# Substitutions in an antibody Fv against ChrR

The target is the bacterial anti-ECF sigma factor ChrR: MTEIVWKRLEDVTPQYVTEGISVCLLWQGKSNSQAMVVEIAPGAKWNGIDSHDDNSEEIFVISGIFNDGLRDYPAGTFIHHPIGSSHIPQSMTGCKLFIFYPAKLSK

The starting Fv, numbered sequentially along each chain: VH: QVQLVQSGAEVKKPGASVKVSCKASGYTFTAFEIHWVRQAPGQGLEWIGYISPYNGNTYYNQKFKNRVTMTRDTSTSTAYMELSRLRSEDTAVYYCARFVENPFRREFRFNIWGQGTTLTVSS VL: DIQMTQSPSSLSASVGDRVTITCKASQSLQKDGFIFLNWYQQKPGKAPKLLIYAASILQSGVPSRFSGSGSGTDFTLTISPVQAEDFATYYCQQVLSKPYTFGAGTKLELK

Predicted starting complex, target first:
Amino acid sequence: MTEIVWKRLEDVTPQYVTEGISVCLLWQGKSNSQAMVVEIAPGAKWNGIDSHDDNSEEIFVISGIFNDGLRDYPAGTFIHHPIGSSHIPQSMTGCKLFIFYPAKLSK
Amino acid sequence: QVQLVQSGAEVKKPGASVKVSCKASGYTFTAFEIHWVRQAPGQGLEWIGYISPYNGNTYYNQKFKNRVTMTRDTSTSTAYMELSRLRSEDTAVYYCARFVENPFRREFRFNIWGQGTTLTVSS
Amino acid sequence: DIQMTQSPSSLSASVGDRVTITCKASQSLQKDGFIFLNWYQQKPGKAPKLLIYAASILQSGVPSRFSGSGSGTDFTLTISPVQAEDFATYYCQQVLSKPYTFGAGTKLELK
Repeated sequence: MTEIVWKRLEDVTPQYVTEGISVCLLWQGKSNSQAMVVEIAPGAKWNGIDSHDDNSEEIFVISGIFNDGLRDYPAGTFIHHPIGSSHIPQSMTGCKLFIFYPAKLSK
Repeated sequence: QVQLVQSGAEVKKPGASVKVSCKASGYTFTAFEIHWVRQAPGQGLEWIGYISPYNGNTYYNQKFKNRVTMTRDTSTSTAYMELSRLRSEDTAVYYCARFVENPFRREFRFNIWGQGTTLTVSS
Repeated sequence: DIQMTQSPSSLSASVGDRVTITCKASQSLQKDGFIFLNWYQQKPGKAPKLLIYAASILQSGVPSRFSGSGSGTDFTLTISPVQAEDFATYYCQQVLSKPYTFGAGTKLELK
């Protein structure tokens, strides 16, 4: 049985990926789907390659300016990162992102 | 299809060097790190290090410090691992593997492996 | 370096059995709700194949008879029911800190 799940961001303890980048998991769905808020501090940058083999990455910029290594995206921007793509998430200004990972593809 | 194809078996004497190749196909070579793992006969798996094909950055397991060099050629979508000053204990199968990394989901895994390259070091 | 201890080193099973393999890390592989533990299958003469990542998430294309569980330092891989193609060696791997390390392996043999 599936229940309505709701969560206030302020009630979620941030989990730091690295200095300056944090994740608040909001929802864990079936087939490895997830919803989260990511916060990138001013000047922070992932020191690796964010890569996707099974899930696309659906991003909405809540505040600030997000850069994926290709261009700047101001608040209010939606970004679709397709399966097989890779990026270097960063922000000069700091930013807050909503990210949804849809369910894994089945064949 | 996504695959990693490695160079053939090598037989070397102690003190020599070996260079193993790993050719990627079916995906964007620069989008994923290539890691190297070896397996001595009858033994488990041992991580050697990685290279980013995007920028050439490397990180080596300290155990192999000063004996391993990893490079890549983006024009041929090929990664290389060179191991020098070979010893008999370097006899192993050497694998390359594609690393999938999602920092926000904190998911890290080797999802595609090469077929392996057998190295025999004997006097 | 994080040491990974697997048990048993080998076991025998029949097709249809339930098999449990354990893996213990020298320090917690759980950080901020994320778990940095993978499982691989390796058949003789072949490269390892990813089965499970993040302790419990099934890689695409892996049969649902494989499942993983655990937290902190203690993890299990369960195969139920065992099939003929499952006779192989199984490795756990930590990806929390470099150097990434593997368990010594558990060989599953046909009884």

All structures here, and all judgments about binding, are computed rather than measured.

## 1. Heavy V to H at position 100

Heavy V100, in CDR-H3, rests against target D53. With histidine in its place, the binder is predicted to bind as before. The imidazole keeps that contact and adds a hydrogen bond to D53, which may only repay the cost of taking polar groups out of water. Valine stays.

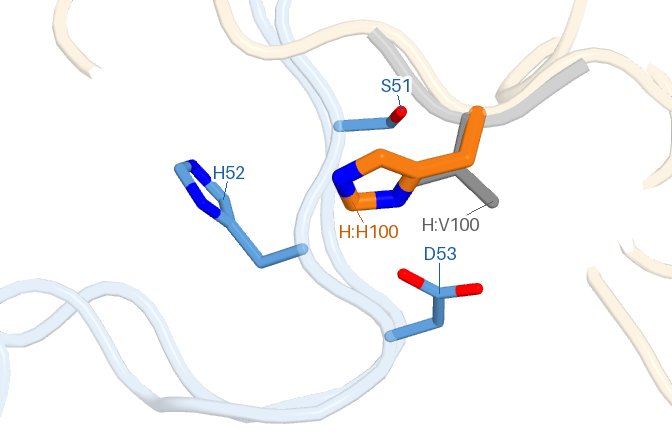
Heavy V to H at position 100, with the old side chain in gray, the new one in orange, and target S51, H52 and D53 in blue. Only one of the repeated predictions is pictured each time, with dashes for its possible hydrogen bonds; the text goes by what most predictions agree on, which may be fewer bonds.

## 2. Light I to N at position 57

Light I57, in CDR-L2, lies against target N32. The asparagine variant is expected to bind about equally well. It hydrogen-bonds to N32, and light Y53 gains a bond to target D54, but this site seems indifferent to the extra polarity. Isoleucine is retained.

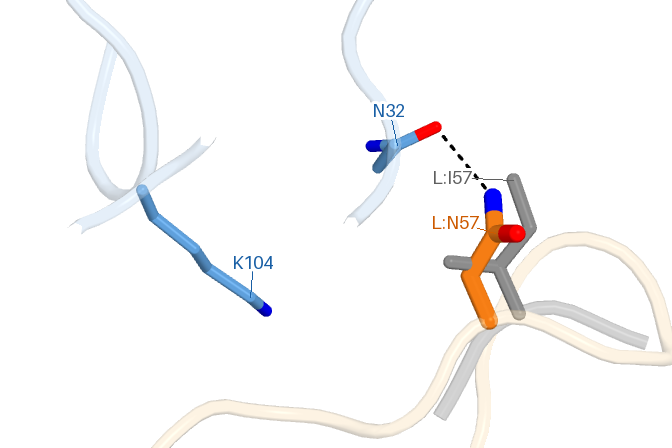
Light I to N at position 57, beside target N32 and K104.

## 3. Heavy P to A at position 103

Heavy P103, in CDR-H3, sits against target W46 and D50. According to the prediction, alanine makes the binder far better at holding the target, and this becomes the best design so far.

Alanine preserves the packing and adds a backbone hydrogen bond to target D50. Proline has no amide hydrogen and restricts the main chain, so freeing the backbone is the likely explanation. Nearby, heavy R105 now reaches target M36 and N55 while giving up its bond to the target N32 side chain, and light Y53 switches from target N32 to D54.

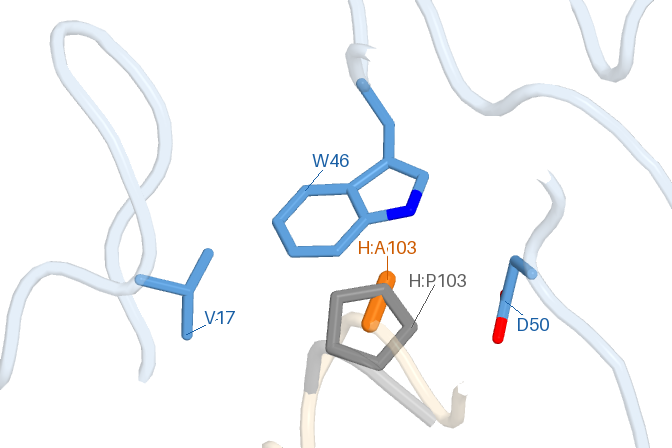
Heavy P to A at position 103, with target V17, W46 and D50.

## 4. Heavy S to Q at position 52

Heavy S52, in CDR-H2, only grazes target I49. Given glutamine here, the modelled binder engages the target as readily as before. Heavy Y54 settles against I49, but the glutamine itself remains marginal, which probably explains why its length brings nothing. Serine stays.

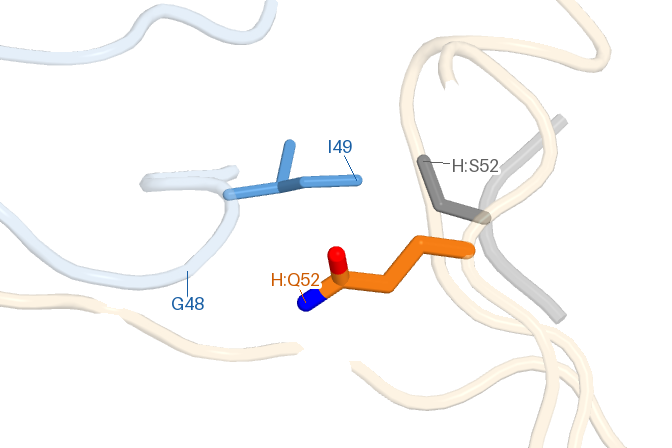
Heavy S to Q at position 52, near target G48 and I49.

## 5. Heavy R to H at position 109

Heavy R109, in CDR-H3, forms a salt bridge with target D53. The histidine variant is predicted to bind far worse and is dropped. Its placement on the target is too uncertain to read contacts from. Histidine is shorter and mostly neutral, so a lost charge pair is a reasonable guess.

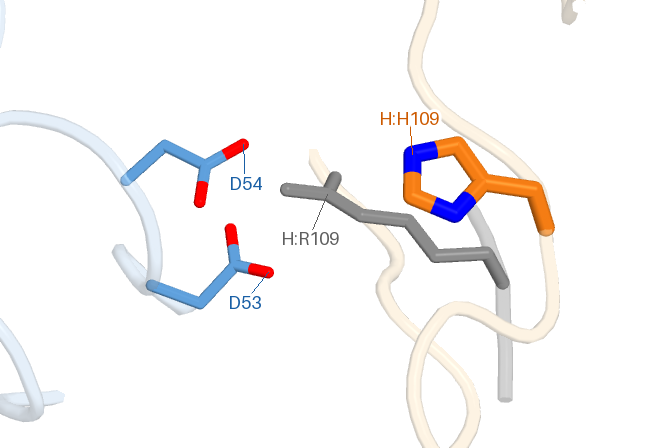
Heavy R to H at position 109, with target D53 and D54.

## 6. Light D to G at position 32

Light D32, in CDR-L1, hydrogen-bonds through its backbone to target Q15. By the prediction, glycine leaves the binder no better or worse at holding the target. It scarcely reaches Q15, while heavy R105 trades its contact with target M36 for a bond to target N32. The Q15 bond appears dispensable, and the substitution is not kept.

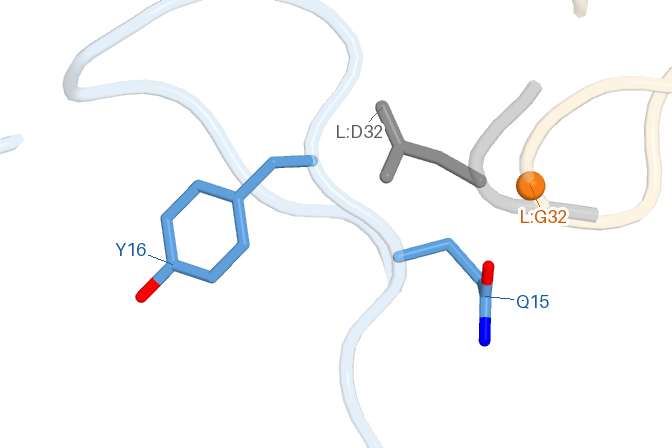
Light D to G at position 32, next to target Q15 and Y16.

## 7. Heavy E to W at position 101

Heavy E101, in CDR-H3, lies along target W46, G48 and I49, hydrogen-bonding to W46 and the I49 backbone while its main chain pairs with target S51. With tryptophan, the binder is predicted to bind far less readily, so glutamate remains.

The S51 pairing survives and the indole touches W46 and G48, but the bonds to W46 and I49 disappear. Among other shifts, heavy A31 loses its bond to target S86. The site probably suits a smaller, polar group that can reach the target's backbone.

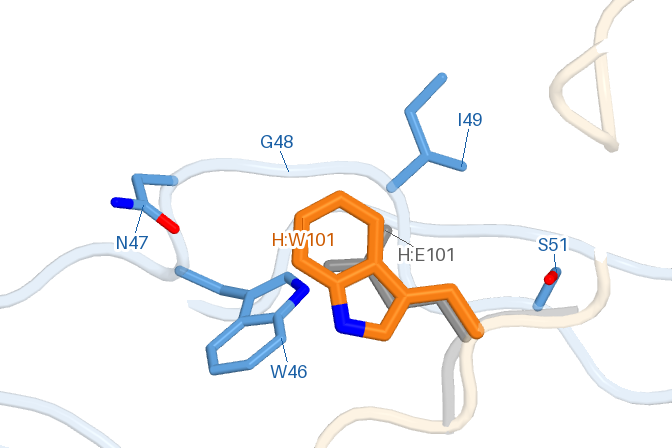
Heavy E to W at position 101, among target W46, N47, G48, I49 and S51.

## 8. Heavy E to S at position 101, heavy R to Q at position 106, light K to R at position 31

Heavy E101 holds the target stretch from W46 to S51, heavy R106 in the same loop leans on target V17, and light K31 in CDR-L1 has no consistent partner. This variant is expected to bind better, and all three substitutions enter the best design so far.

Serine gives up target W46 but keeps the bonds to the I49 backbone and S51. Glutamine still covers V17, and the new light arginine bonds to the V17 backbone. Heavy N102 also gains a bond to target H52, and light D32 to the backbone of target Y16. This wider polar network may explain the gain, though no single substitution can be credited.

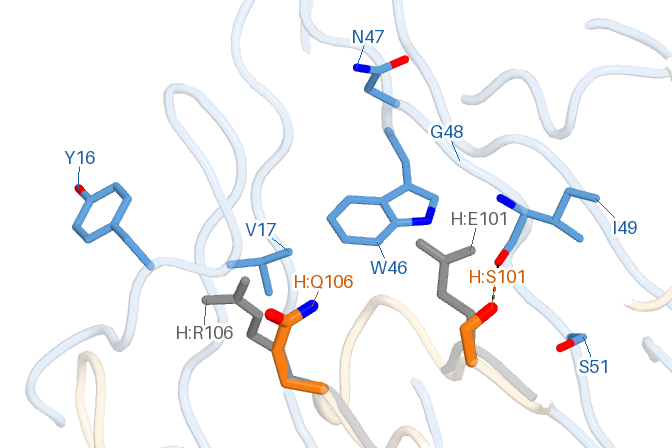
Heavy E to S at position 101 and R to Q at position 106, with target residues including V17, W46, I49 and S51.

## 9. Heavy N to H at position 102, heavy A to M at position 103, light F to H at position 34

Heavy N102 bonds to target H52, heavy A103 fits against target W46 and D50, and light F34 in CDR-L1 covers target Q15 and V17. According to the prediction, these substitutions make the binder far worse at holding the target, and none is kept.

Heavy H102 touches target H52 and Y101 without the hydrogen bond, methionine extends to target I21 and P89, and light H34 loses steady contact. Heavy R105 lets go of target M36 and N55, and heavy F108 of target W46. Crowding in CDR-H3, lost light-chain packing, or both could be responsible.

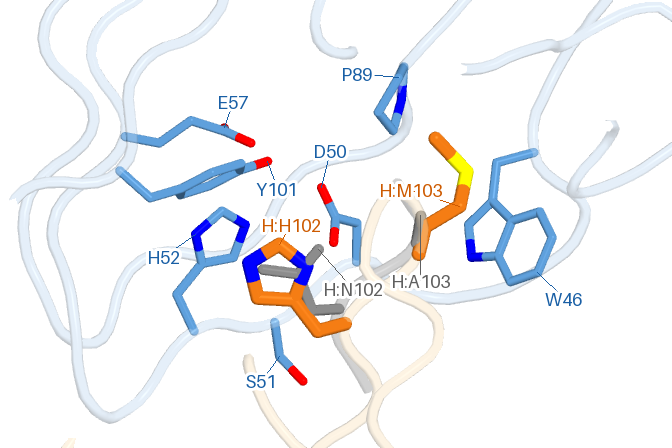
Heavy A to M at position 103 and N to H at position 102, with target residues including W46, D50, H52, P89 and Y101.

## 10. Heavy N to P at position 111

Heavy N111, late in CDR-H3, hydrogen-bonds to target D53. Carrying proline, the binder is computed to bind as before, and asparagine stays. The D53 bond goes, as do those from heavy N102 to target H52 and light R31 to target V17. A new salt bridge between heavy R109 and target D54 may compensate.

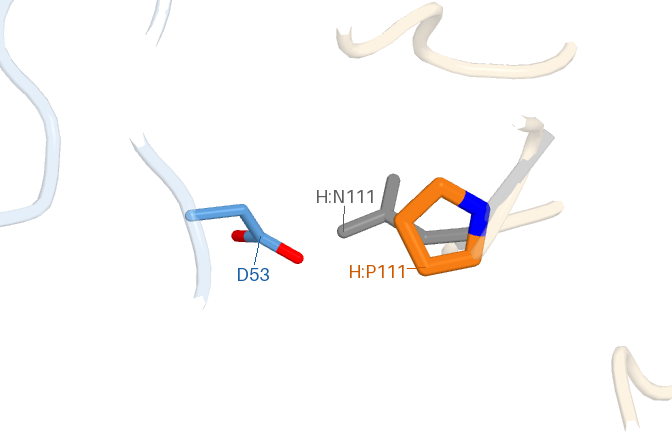
Heavy N to P at position 111, beside target D53.

## 11. Heavy V to I at position 100, heavy R to H at position 105, light G to A at position 33

Heavy V100 touches target D53, and light G33 in CDR-L1 brushes target Q15. Heavy R105, in CDR-H3, stretches across target Q34, M36 and Y101, bonding to Q34, N55 and the N32 backbone. The variant is predicted to bind far worse and is set aside.

Isoleucine and alanine make much the same contacts as their predecessors. Histidine still meets target Q34 and Y101 but makes none of the arginine's hydrogen bonds, and the light chain loses bonds to target Y16 and D54. Losing the arginine is the likeliest cause, although it is not tested alone.

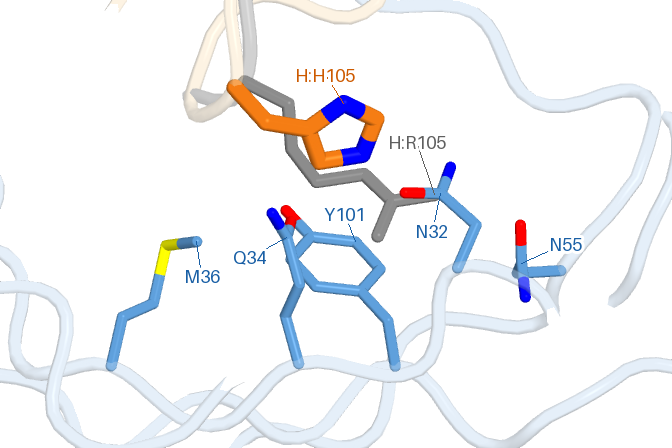
Heavy R to H at position 105, with target N32, Q34, M36, N55 and Y101.

## 12. Heavy V to Y at position 100, N to Y at position 102, A to W at position 103

Heavy V100 contacts target D53, heavy N102 bonds to target H52, and heavy A103 lies against target W46 and D50. In the prediction, the aromatic replacements make the binder far worse at holding the target, and they are discarded. No reliable arrangement of the complex emerges, so contacts cannot explain the loss. So much bulk may simply keep the loop from seating.

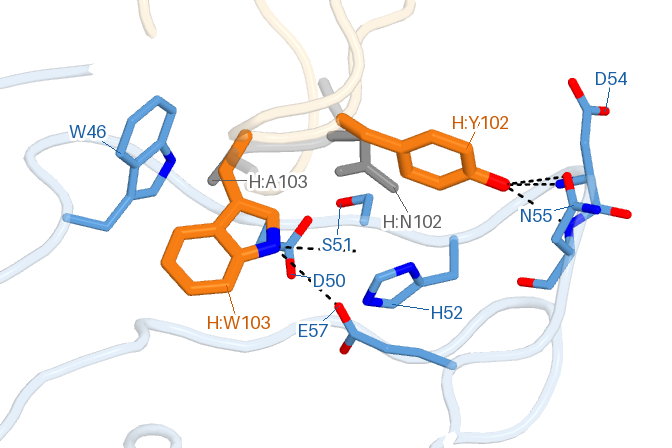
Heavy A to W at position 103 and N to Y at position 102, with target residues including W46, D50, S51 and H52.

## 13. Heavy V to F at position 100, S to E at position 101, R to L at position 105

Heavy V100 meets target D53, heavy S101 bonds to target I49 and S51, and heavy R105 links target N32, Q34 and N55. With these substitutions, the binder is expected to bind less readily, so the best design so far stands.

Phenylalanine spreads over target S51, H52 and D53, glutamate keeps the I49 bond, and heavy E107 gains a salt bridge to target K104. Leucine, however, touches only target Y101. Its side chain cannot hydrogen-bond, which again suggests the arginine matters, though the return to glutamate or the added ring may contribute.

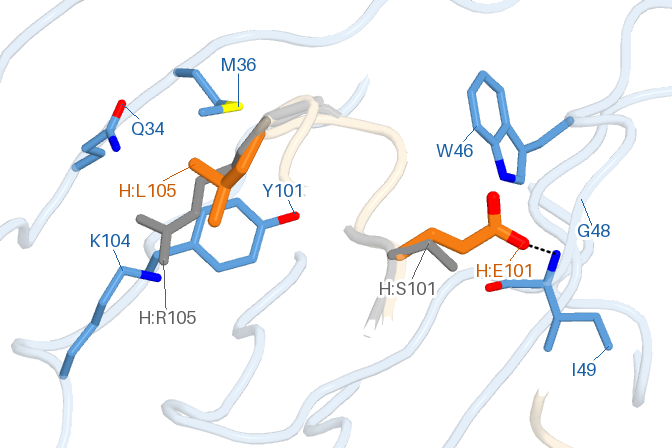
Heavy R to L at position 105 and S to E at position 101, with target residues including Q34, M36, I49 and Y101.

## 14. Heavy F to Y at position 32

Heavy F32, in CDR-H1, lies over target S51, H52 and G84. The tyrosine variant is predicted to bind about equally well. It stays on S51 and exchanges the remaining packing for a hydrogen bond to the H52 backbone, apparently an even trade. Phenylalanine is retained.

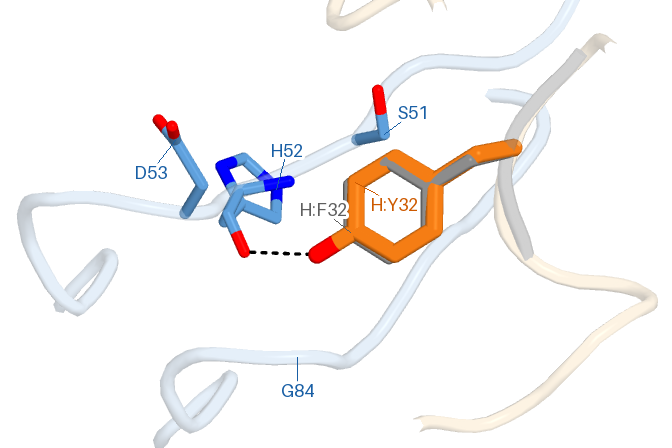
Heavy F to Y at position 32, with target S51, H52, D53 and G84.

## 15. Light D to Y at position 32

Light D32 now touches target Q15 and Y16 and hydrogen-bonds to both. According to the prediction, tyrosine makes the binder no better or worse at holding the target, so aspartate stays. The ring keeps the packing without the bonds, light G33 picks up a backbone bond to Q15, and light R31 loses its bond to target V17. As with glycine, the position appears permissive.

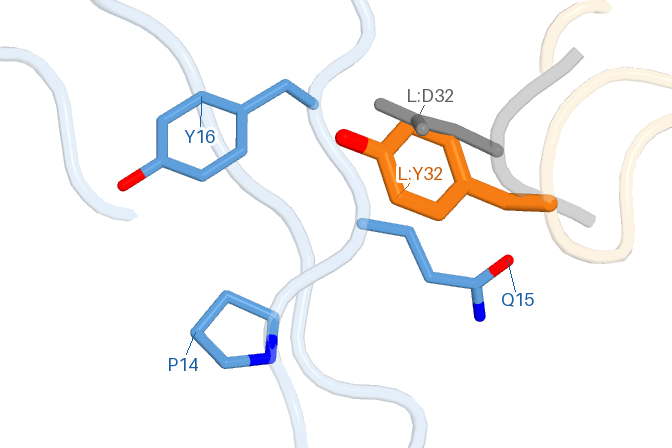
Light D to Y at position 32, near target P14, Q15 and Y16.

## The resulting design and what ChrR favors

The best design overall is variant 8: VH: QVQLVQSGAEVKKPGASVKVSCKASGYTFTAFEIHWVRQAPGQGLEWIGYISPYNGNTYYNQKFKNRVTMTRDTSTSTAYMELSRLRSEDTAVYYCARFVSNAFRQEFRFNIWGQGTTLTVSS VL: DIQMTQSPSSLSASVGDRVTITCKASQSLQRDGFIFLNWYQQKPGKAPKLLIYAASILQSGVPSRFSGSGSGTDFTLTISPVQAEDFATYYCQQVLSKPYTFGAGTKLELK

It carries heavy E to S at position 101, P to A at position 103 and R to Q at position 106, plus light K to R at position 31. It is predicted to bind far better than the start, with a confidently modelled interface.

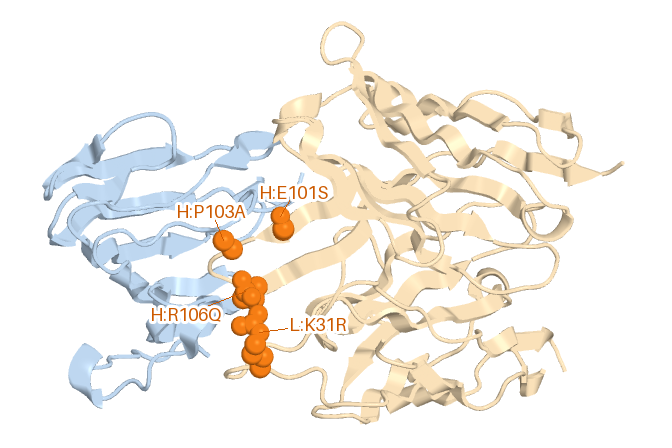
The whole final complex, with the target in pale blue, the binder in pale orange and side chains that differ from the start as orange spheres.

The predictions favor an interface carried by heavy CDR-H3, with its backbone bonded to target D50 and S51. The clearest preference is for alanine over proline at heavy 103. Heavy 101 suits a polar side chain that reaches the target I49 backbone, and asparagine serves at heavy 102. Heavy F104 sits among target I21, V38, P89 and I99, which suggests a need for a large hydrophobic group, though it is never varied.

Arginine is favored at heavy 109, opposite target D53, and probably at heavy 105, where its length and hydrogen-bond donors serve target N32, Q34 and N55. Heavy 32, 52 and 111 and light 32 and 57 tolerate the substitutions tried, as heavy 100 tolerates histidine, without predicted gain. The predictions argue against replacing either arginine, against tryptophan at heavy 101 and, on the evidence of combined substitutions only, against bulky side chains at heavy 102 and 103.